Q: An arginine stands out amid the largely hydrophobic site on this target, a GST C-terminal domain-containing protein from Mesangiospermae.

The target sequence is MEDKLVLLDLWASPFAMRIFGIGRKVWASKGEDQEAEKKELIEALKTMERELGDEHFFGGERIGFVDVALVPITSWFYTFETFVNFSIEAECPKFIAWSKRCLEKESVVKSLPDPKKIYGYALELKKKFGIA

The starting minibinder, 64 residues long, is MSKKKEIKERFEKGKFYLIYIFAQAINDDDGEDSELSREAYEVQFDQALRILELLYEEEIKKLQ

In silico complex, binder last:
Amino acid sequence: MEDKLVLLDLWASPFAMRIFGIGRKVWASKGEDQEAEKKELIEALKTMERELGDEHFFGGERIGFVDVALVPITSWFYTFETFVNFSIEAECPKFIAWSKRCLEKESVVKSLPDPKKIYGYALELKKKFGIA
Amino acid sequence: MSKKKEIKERFEKGKFYLIYIFAQAINDDDGEDSELSREAYEVQFDQALRILELLYEEEIKKLQ
């Protein structure tokens, strides 16, 4: 289990970077850049769907370290979809199903904020850094 | 080796993994709003660490 997680960690590390960076660019960018960043995010999520395969979690039968590292991005999905007007579930249904399984665990749902609070925070960040 | 110690070692490895991933995301973000990215990454890191801590506490409780 930990050996699989370590191996997945090396593989997932570039995607963890890409997901977080691309996520910011999806909602903080404008115009053609925003469309390109949306496509990059979708491609990154689809790659994670392929890595998940038939497992319920990246940790196998239960939540592992990769799941813990990735699940916070799901709190931003409302923000991405609202600013860019698209559906992550339509594009990446297996990733959304995975996120819902994670959110059934009380430790996960208690640790993640309301997605609408994240949206408000994203608006505050855009104002703070002069991004319209 | 006790089960409790095994769980603690797993938790410590998980913290190292989270630190490594988020440090790499911060270091490799060369976007025009890198300071914005750092604030978002730190929030995401804190959320992941909190999840890991709660999962660790749950595993310890199962030993009782």

How do they meet?

A: The arginine is target R24, which forms salt bridges with the binder's loop. Binder helix 2 runs along the site, while helix 1 reaches target residues including F20 and F65. All structures and binding effects here are computed predictions, not measurements. Each candidate is compared with the reference, the best design so far.

Q: What does the substitution R10K do in binder helix 1?

A: It is expected to leave affinity about the same. R10 forms a salt bridge with target E2 but sits near the positive target R62. Lysine makes no steady contact, so losing an attraction and a repulsion may balance out. R10 stays.

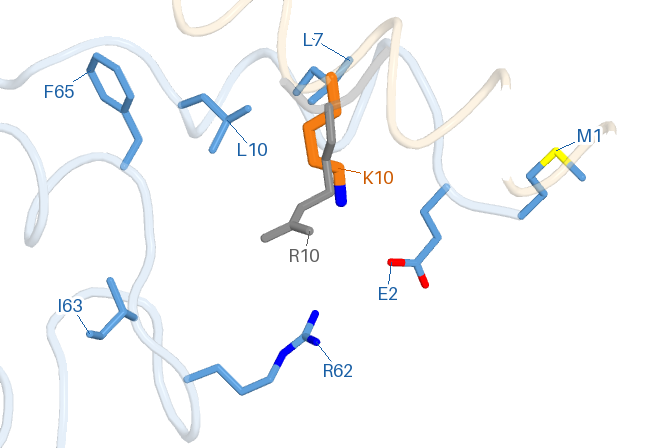
R10K near target E2 and R62, with the old side chain gray, the new one orange and target residues blue. Throughout, dashed lines are the polar contacts of just the one model drawn; the text follows the consensus of the predictions, so the two can differ.

Q: And D33P, in the loop?

A: Predicted affinity hardly moves. Proline gives up the aspartate's salt bridge to target R24 and finds no lasting partner. That bridge seems dispensable, perhaps because binder D29 also pairs with the arginine. The reference is unchanged.

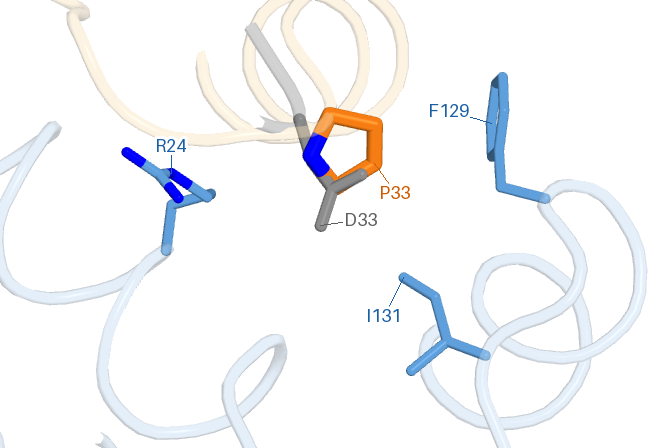
D33P with target R24, F129 and I131.

Q: How does R50Q fare in helix 2?

A: No real change in affinity is expected. Glutamine rests against target S111 just as arginine does, suggesting that this contact needs no positive charge. The substitution is not kept.

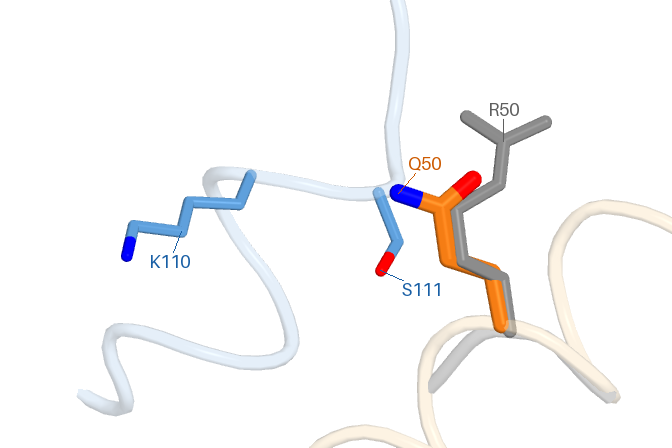
R50Q beside target K110 and S111.

Q: What about Q47T?

A: This candidate is expected to enhance affinity, and it becomes the reference. Glutamine in helix 2 lies against target P72, L112 and P113; threonine keeps those neighbors and adds target S111. Elsewhere, binder L55 reaches target I63, while binder Y41 loses its hydrogen bond to the backbone of target G21. A shorter side chain plausibly lets the helix settle better against the target's loop.

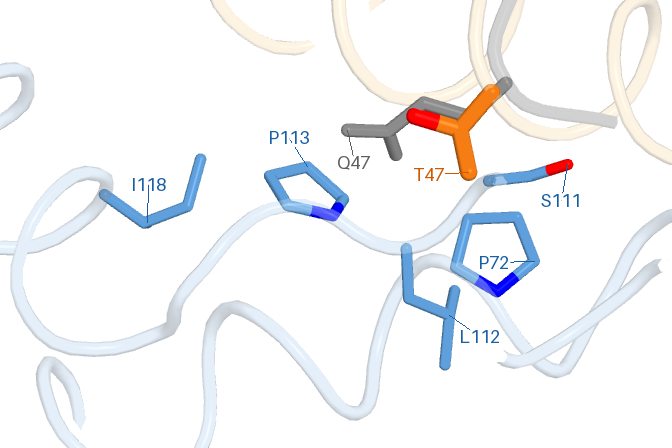
Q47T among target P72, S111, L112 and P113.

Q: One turn back along that helix, what comes of V43N?

A: Asparagine is expected to reduce affinity, so valine stays. In the reference, V43 touches target W76 and Y121, whereas asparagine keeps only Y121. A polar amide is costly to bury and probably suits these aromatic rings less well than valine's methyl groups.

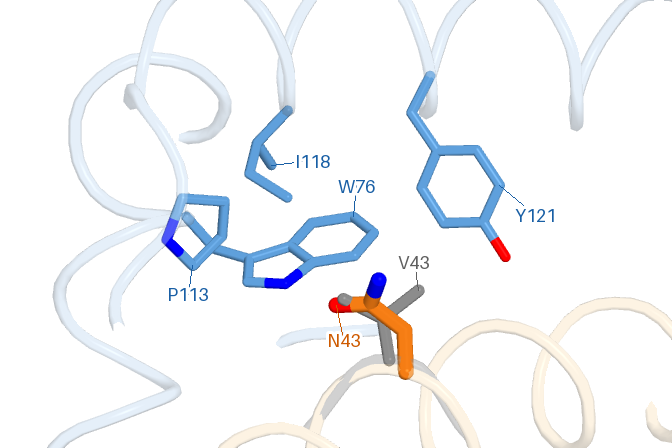
V43N with target W76, I118 and Y121.

Q: Does Y20V, in helix 1, change anything?

A: Modelled affinity stays level. Neither side chain holds a steady contact with the target in this comparison. Binder Y17 gains a contact with target L10, to no evident benefit, and the binder keeps Y20.

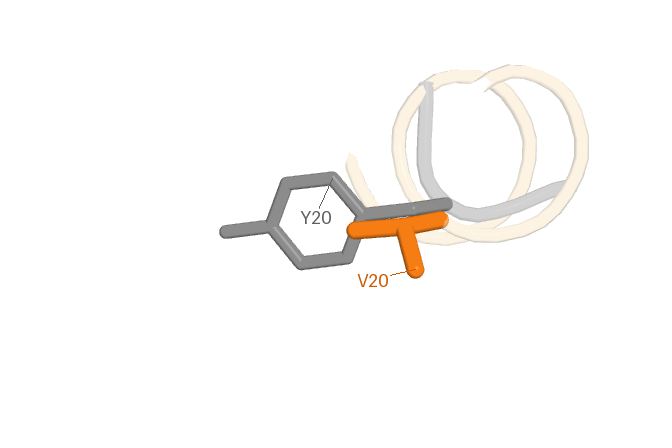
Y20V, with no target residue close enough to be drawn.

Q: What happens with L52V?

A: Affinity is predicted to be similar, and leucine remains. L52 in helix 2 only grazes target V68, while valine meets target F65 and binder I21 loses its own contact with that ring. This looks like an even trade of hydrophobic contacts.

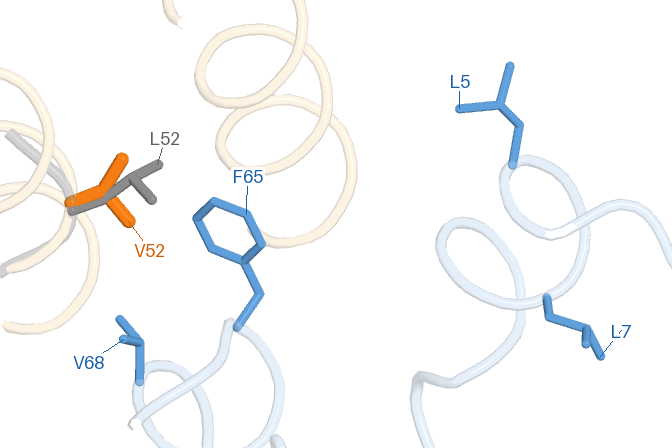
L52V near target F65 and V68.

Q: And E39D, in helix 2?

A: The expected effect is reduced affinity. Glutamate lies along target L125 and F129, hydrogen-bonds to target Y121 and pairs with target K128. Aspartate retains the salt bridge and L125, and bonds to Y121 through its backbone, but loses F129. With the charge preserved, shorter reach is the likely cause. E39 stays.

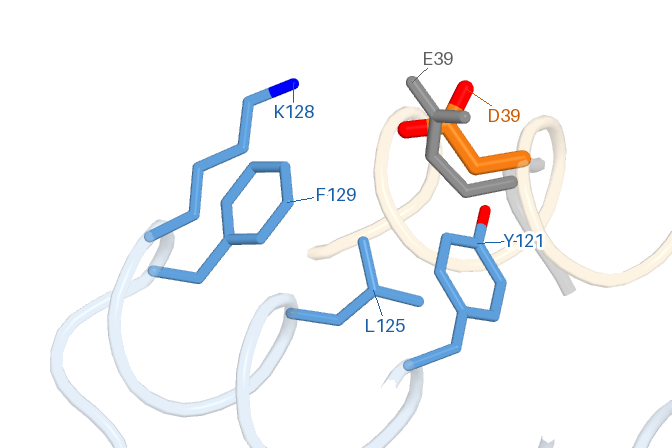
E39D with target Y121, L125, K128 and F129.

Q: What does Y41F do on the same helix?

A: It makes little difference to predicted affinity. Tyrosine contacts target F20 and G21, and phenylalanine contacts target F20 and R24. The ring appears sufficient here without its hydroxyl, though the reference keeps tyrosine.

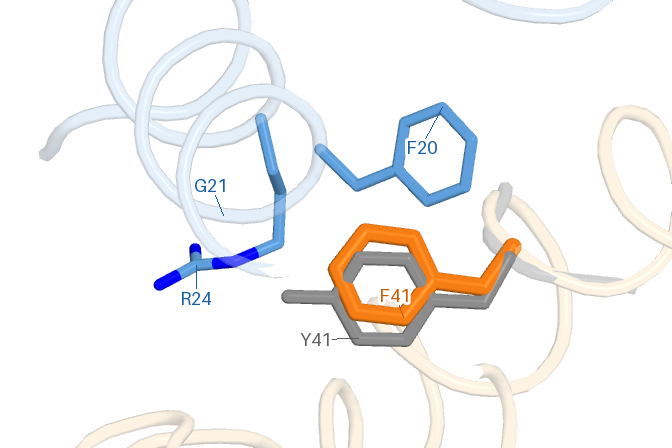
Y41F beside target F20, G21 and R24.

Q: How about A48V?

A: It is expected to reduce affinity sharply and is dropped. Alanine in helix 2 sits against target V68, and valine also touches target A69 and P72. However, helix 1 contacts rearrange: binder Y17 and L18 lose target F65, and L18 loses target A69, although other contacts appear. The extra bulk probably disturbs a close fit, so touching more residues need not help.

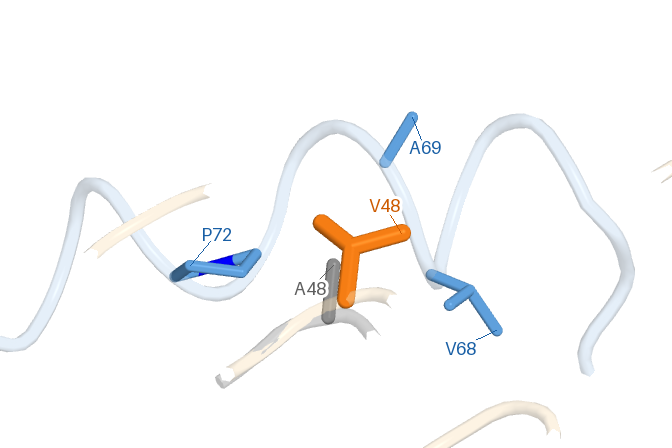
A48V among target V68, A69 and P72.

Q: What follows from S37K, near the start of helix 2?

A: Lysine is expected to enhance affinity greatly, giving a new reference that carries Q47T/S37K. Serine touches and hydrogen-bonds to target R24; lysine lies against it without that bond. Around it, binder D30 replaces D29 as a salt-bridge partner of the arginine, binder E32 comes against it too, and binder F22 meets target F20. Contacts with target A69 and W76 are lost elsewhere. Lysine may help arrange the acidic loop, but its own contact does not explain so large a gain.

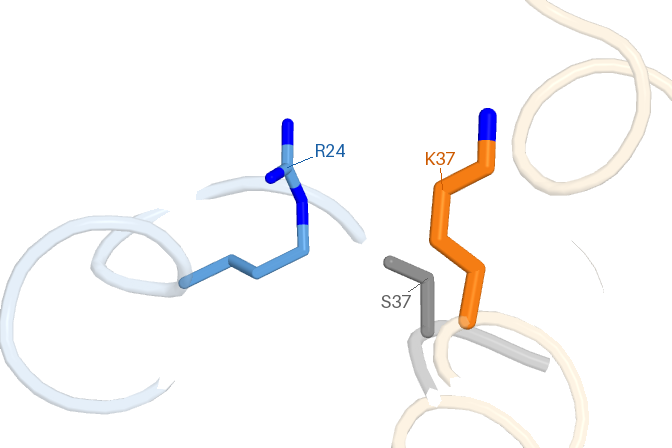
S37K next to target R24.

Q: What is the result of E39M?

A: Expected affinity is essentially unchanged, so glutamate remains. Methionine cannot form the salt bridge, but it lies against target L125, K128 and F129 and preserves the backbone hydrogen bond to target Y121. Taken with E39D, this suggests that length matters more than charge here.

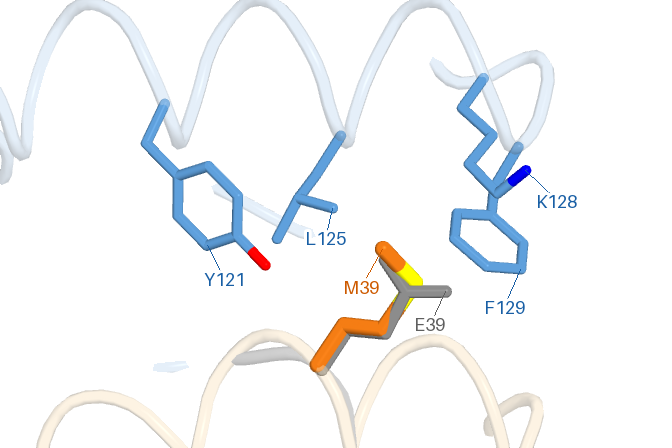
E39M with target Y121, L125, K128 and F129.

Q: And R50S?

A: The prediction is comparable affinity. Serine replaces arginine's packing against target S111 with a hydrogen bond to it. As with glutamine, the position seems tolerant of different polar side chains, and R50 is retained.

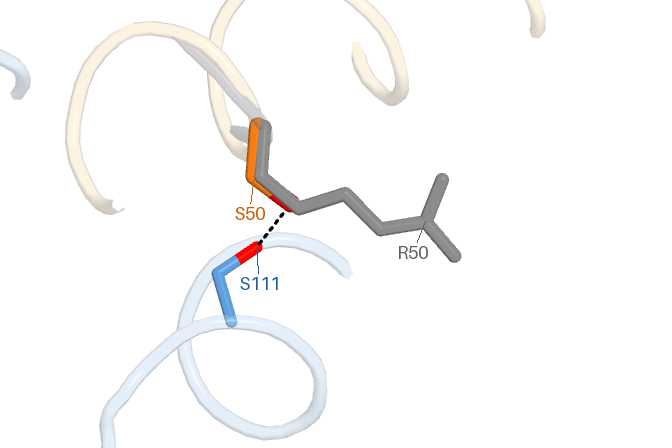
R50S beside target S111.

Q: How does F45K turn out?

A: A large reduction in affinity is expected. In the reference, F45 on helix 2 rests against target F20, whereas lysine has no stable partner. Binder L18 and I21 also lose target F65, amid other shifts. The phenylalanine probably supports a hydrophobic cluster involving both binder helices, and it stays.

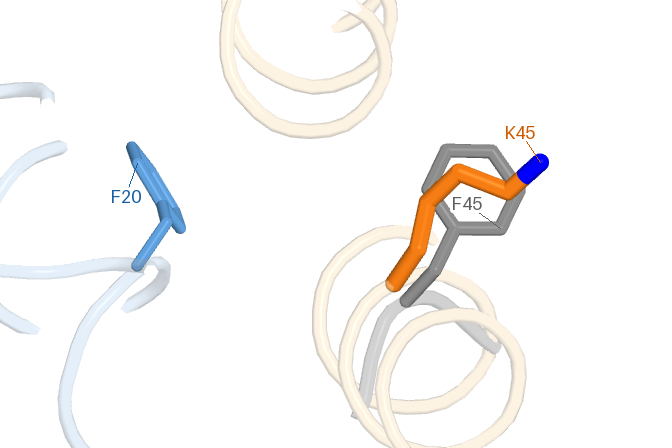
F45K near target F20.

Q: What about Y41D?

A: This substitution is expected to reduce affinity substantially, and it is not kept. Tyrosine now contacts target F20, G21 and R24, hydrogen-bonding to the arginine. Aspartate gains a salt bridge to R24 but leaves F20 and G21, while binder D30 and E32 lose contacts with the arginine. Since phenylalanine is tolerated, the missing ring is the likely problem, and a charge pair does not make up for it.

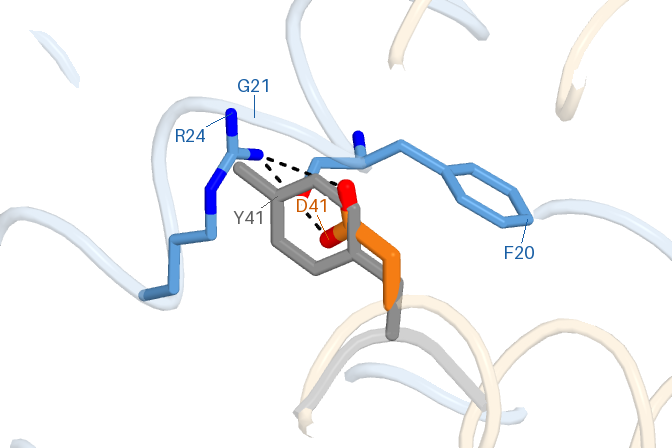
Y41D with target F20, G21 and R24.

Q: And T47N?

A: Affinity is expected to hold steady, so threonine stays. Asparagine keeps target P72, L112 and P113, and exchanges packing against target S111 for a hydrogen bond to its backbone. Both residues are shorter than the original glutamine, which fits a preference for compact side chains.

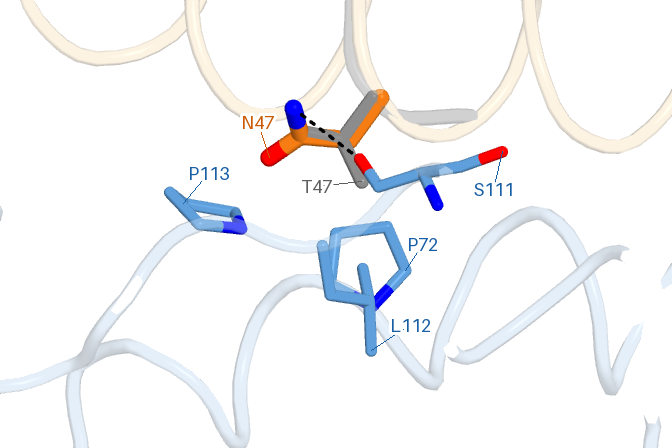
T47N among target P72, S111, L112 and P113.

Q: Which design is best overall?

A: The one carrying S37K/Q47T, which is expected to enhance affinity greatly over the start and has a confidently predicted interface.

Its sequence is MSKKKEIKERFEKGKFYLIYIFAQAINDDDGEDSELKREAYEVQFDTALRILELLYEEEIKKLQ

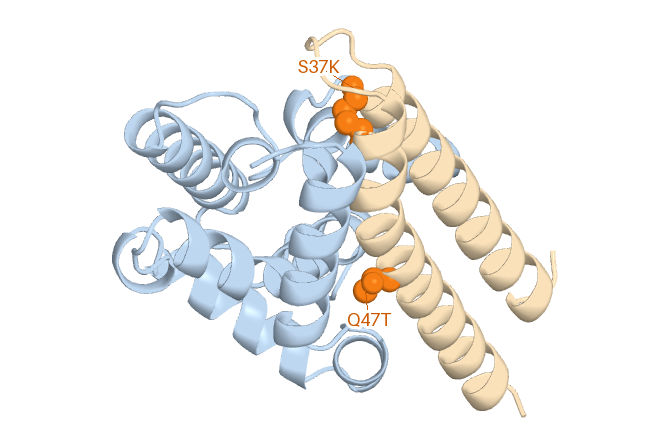
The whole final complex, with the target pale blue, the binder pale orange and the S37K/Q47T side chains as orange spheres.

Q: What does this target want from a binder?

A: The predictions favor an interface carried mainly by helix 2, with binder Y17, L18 and I21 on helix 1 covering target F65. Around target F20, they favor aromatic rings at binder positions 41 and 45. Binder position 43 suits a hydrophobic residue beside target Y121, position 48 a small alanine against target V68, and position 47 a compact threonine or asparagine by the target's loop. Binder position 39 appears to need enough length to reach target F129, charged or not. Near target R24, the favored arrangement is lysine at binder position 37 alongside the acidic loop.

Binder positions 10, 20, 33, 50 and 52 tolerate the substitutions tried. The predictions argue against adding bulk at 48, shortening 39, putting a polar amide at 43, or trading the ring at 41 or 45 for a charge.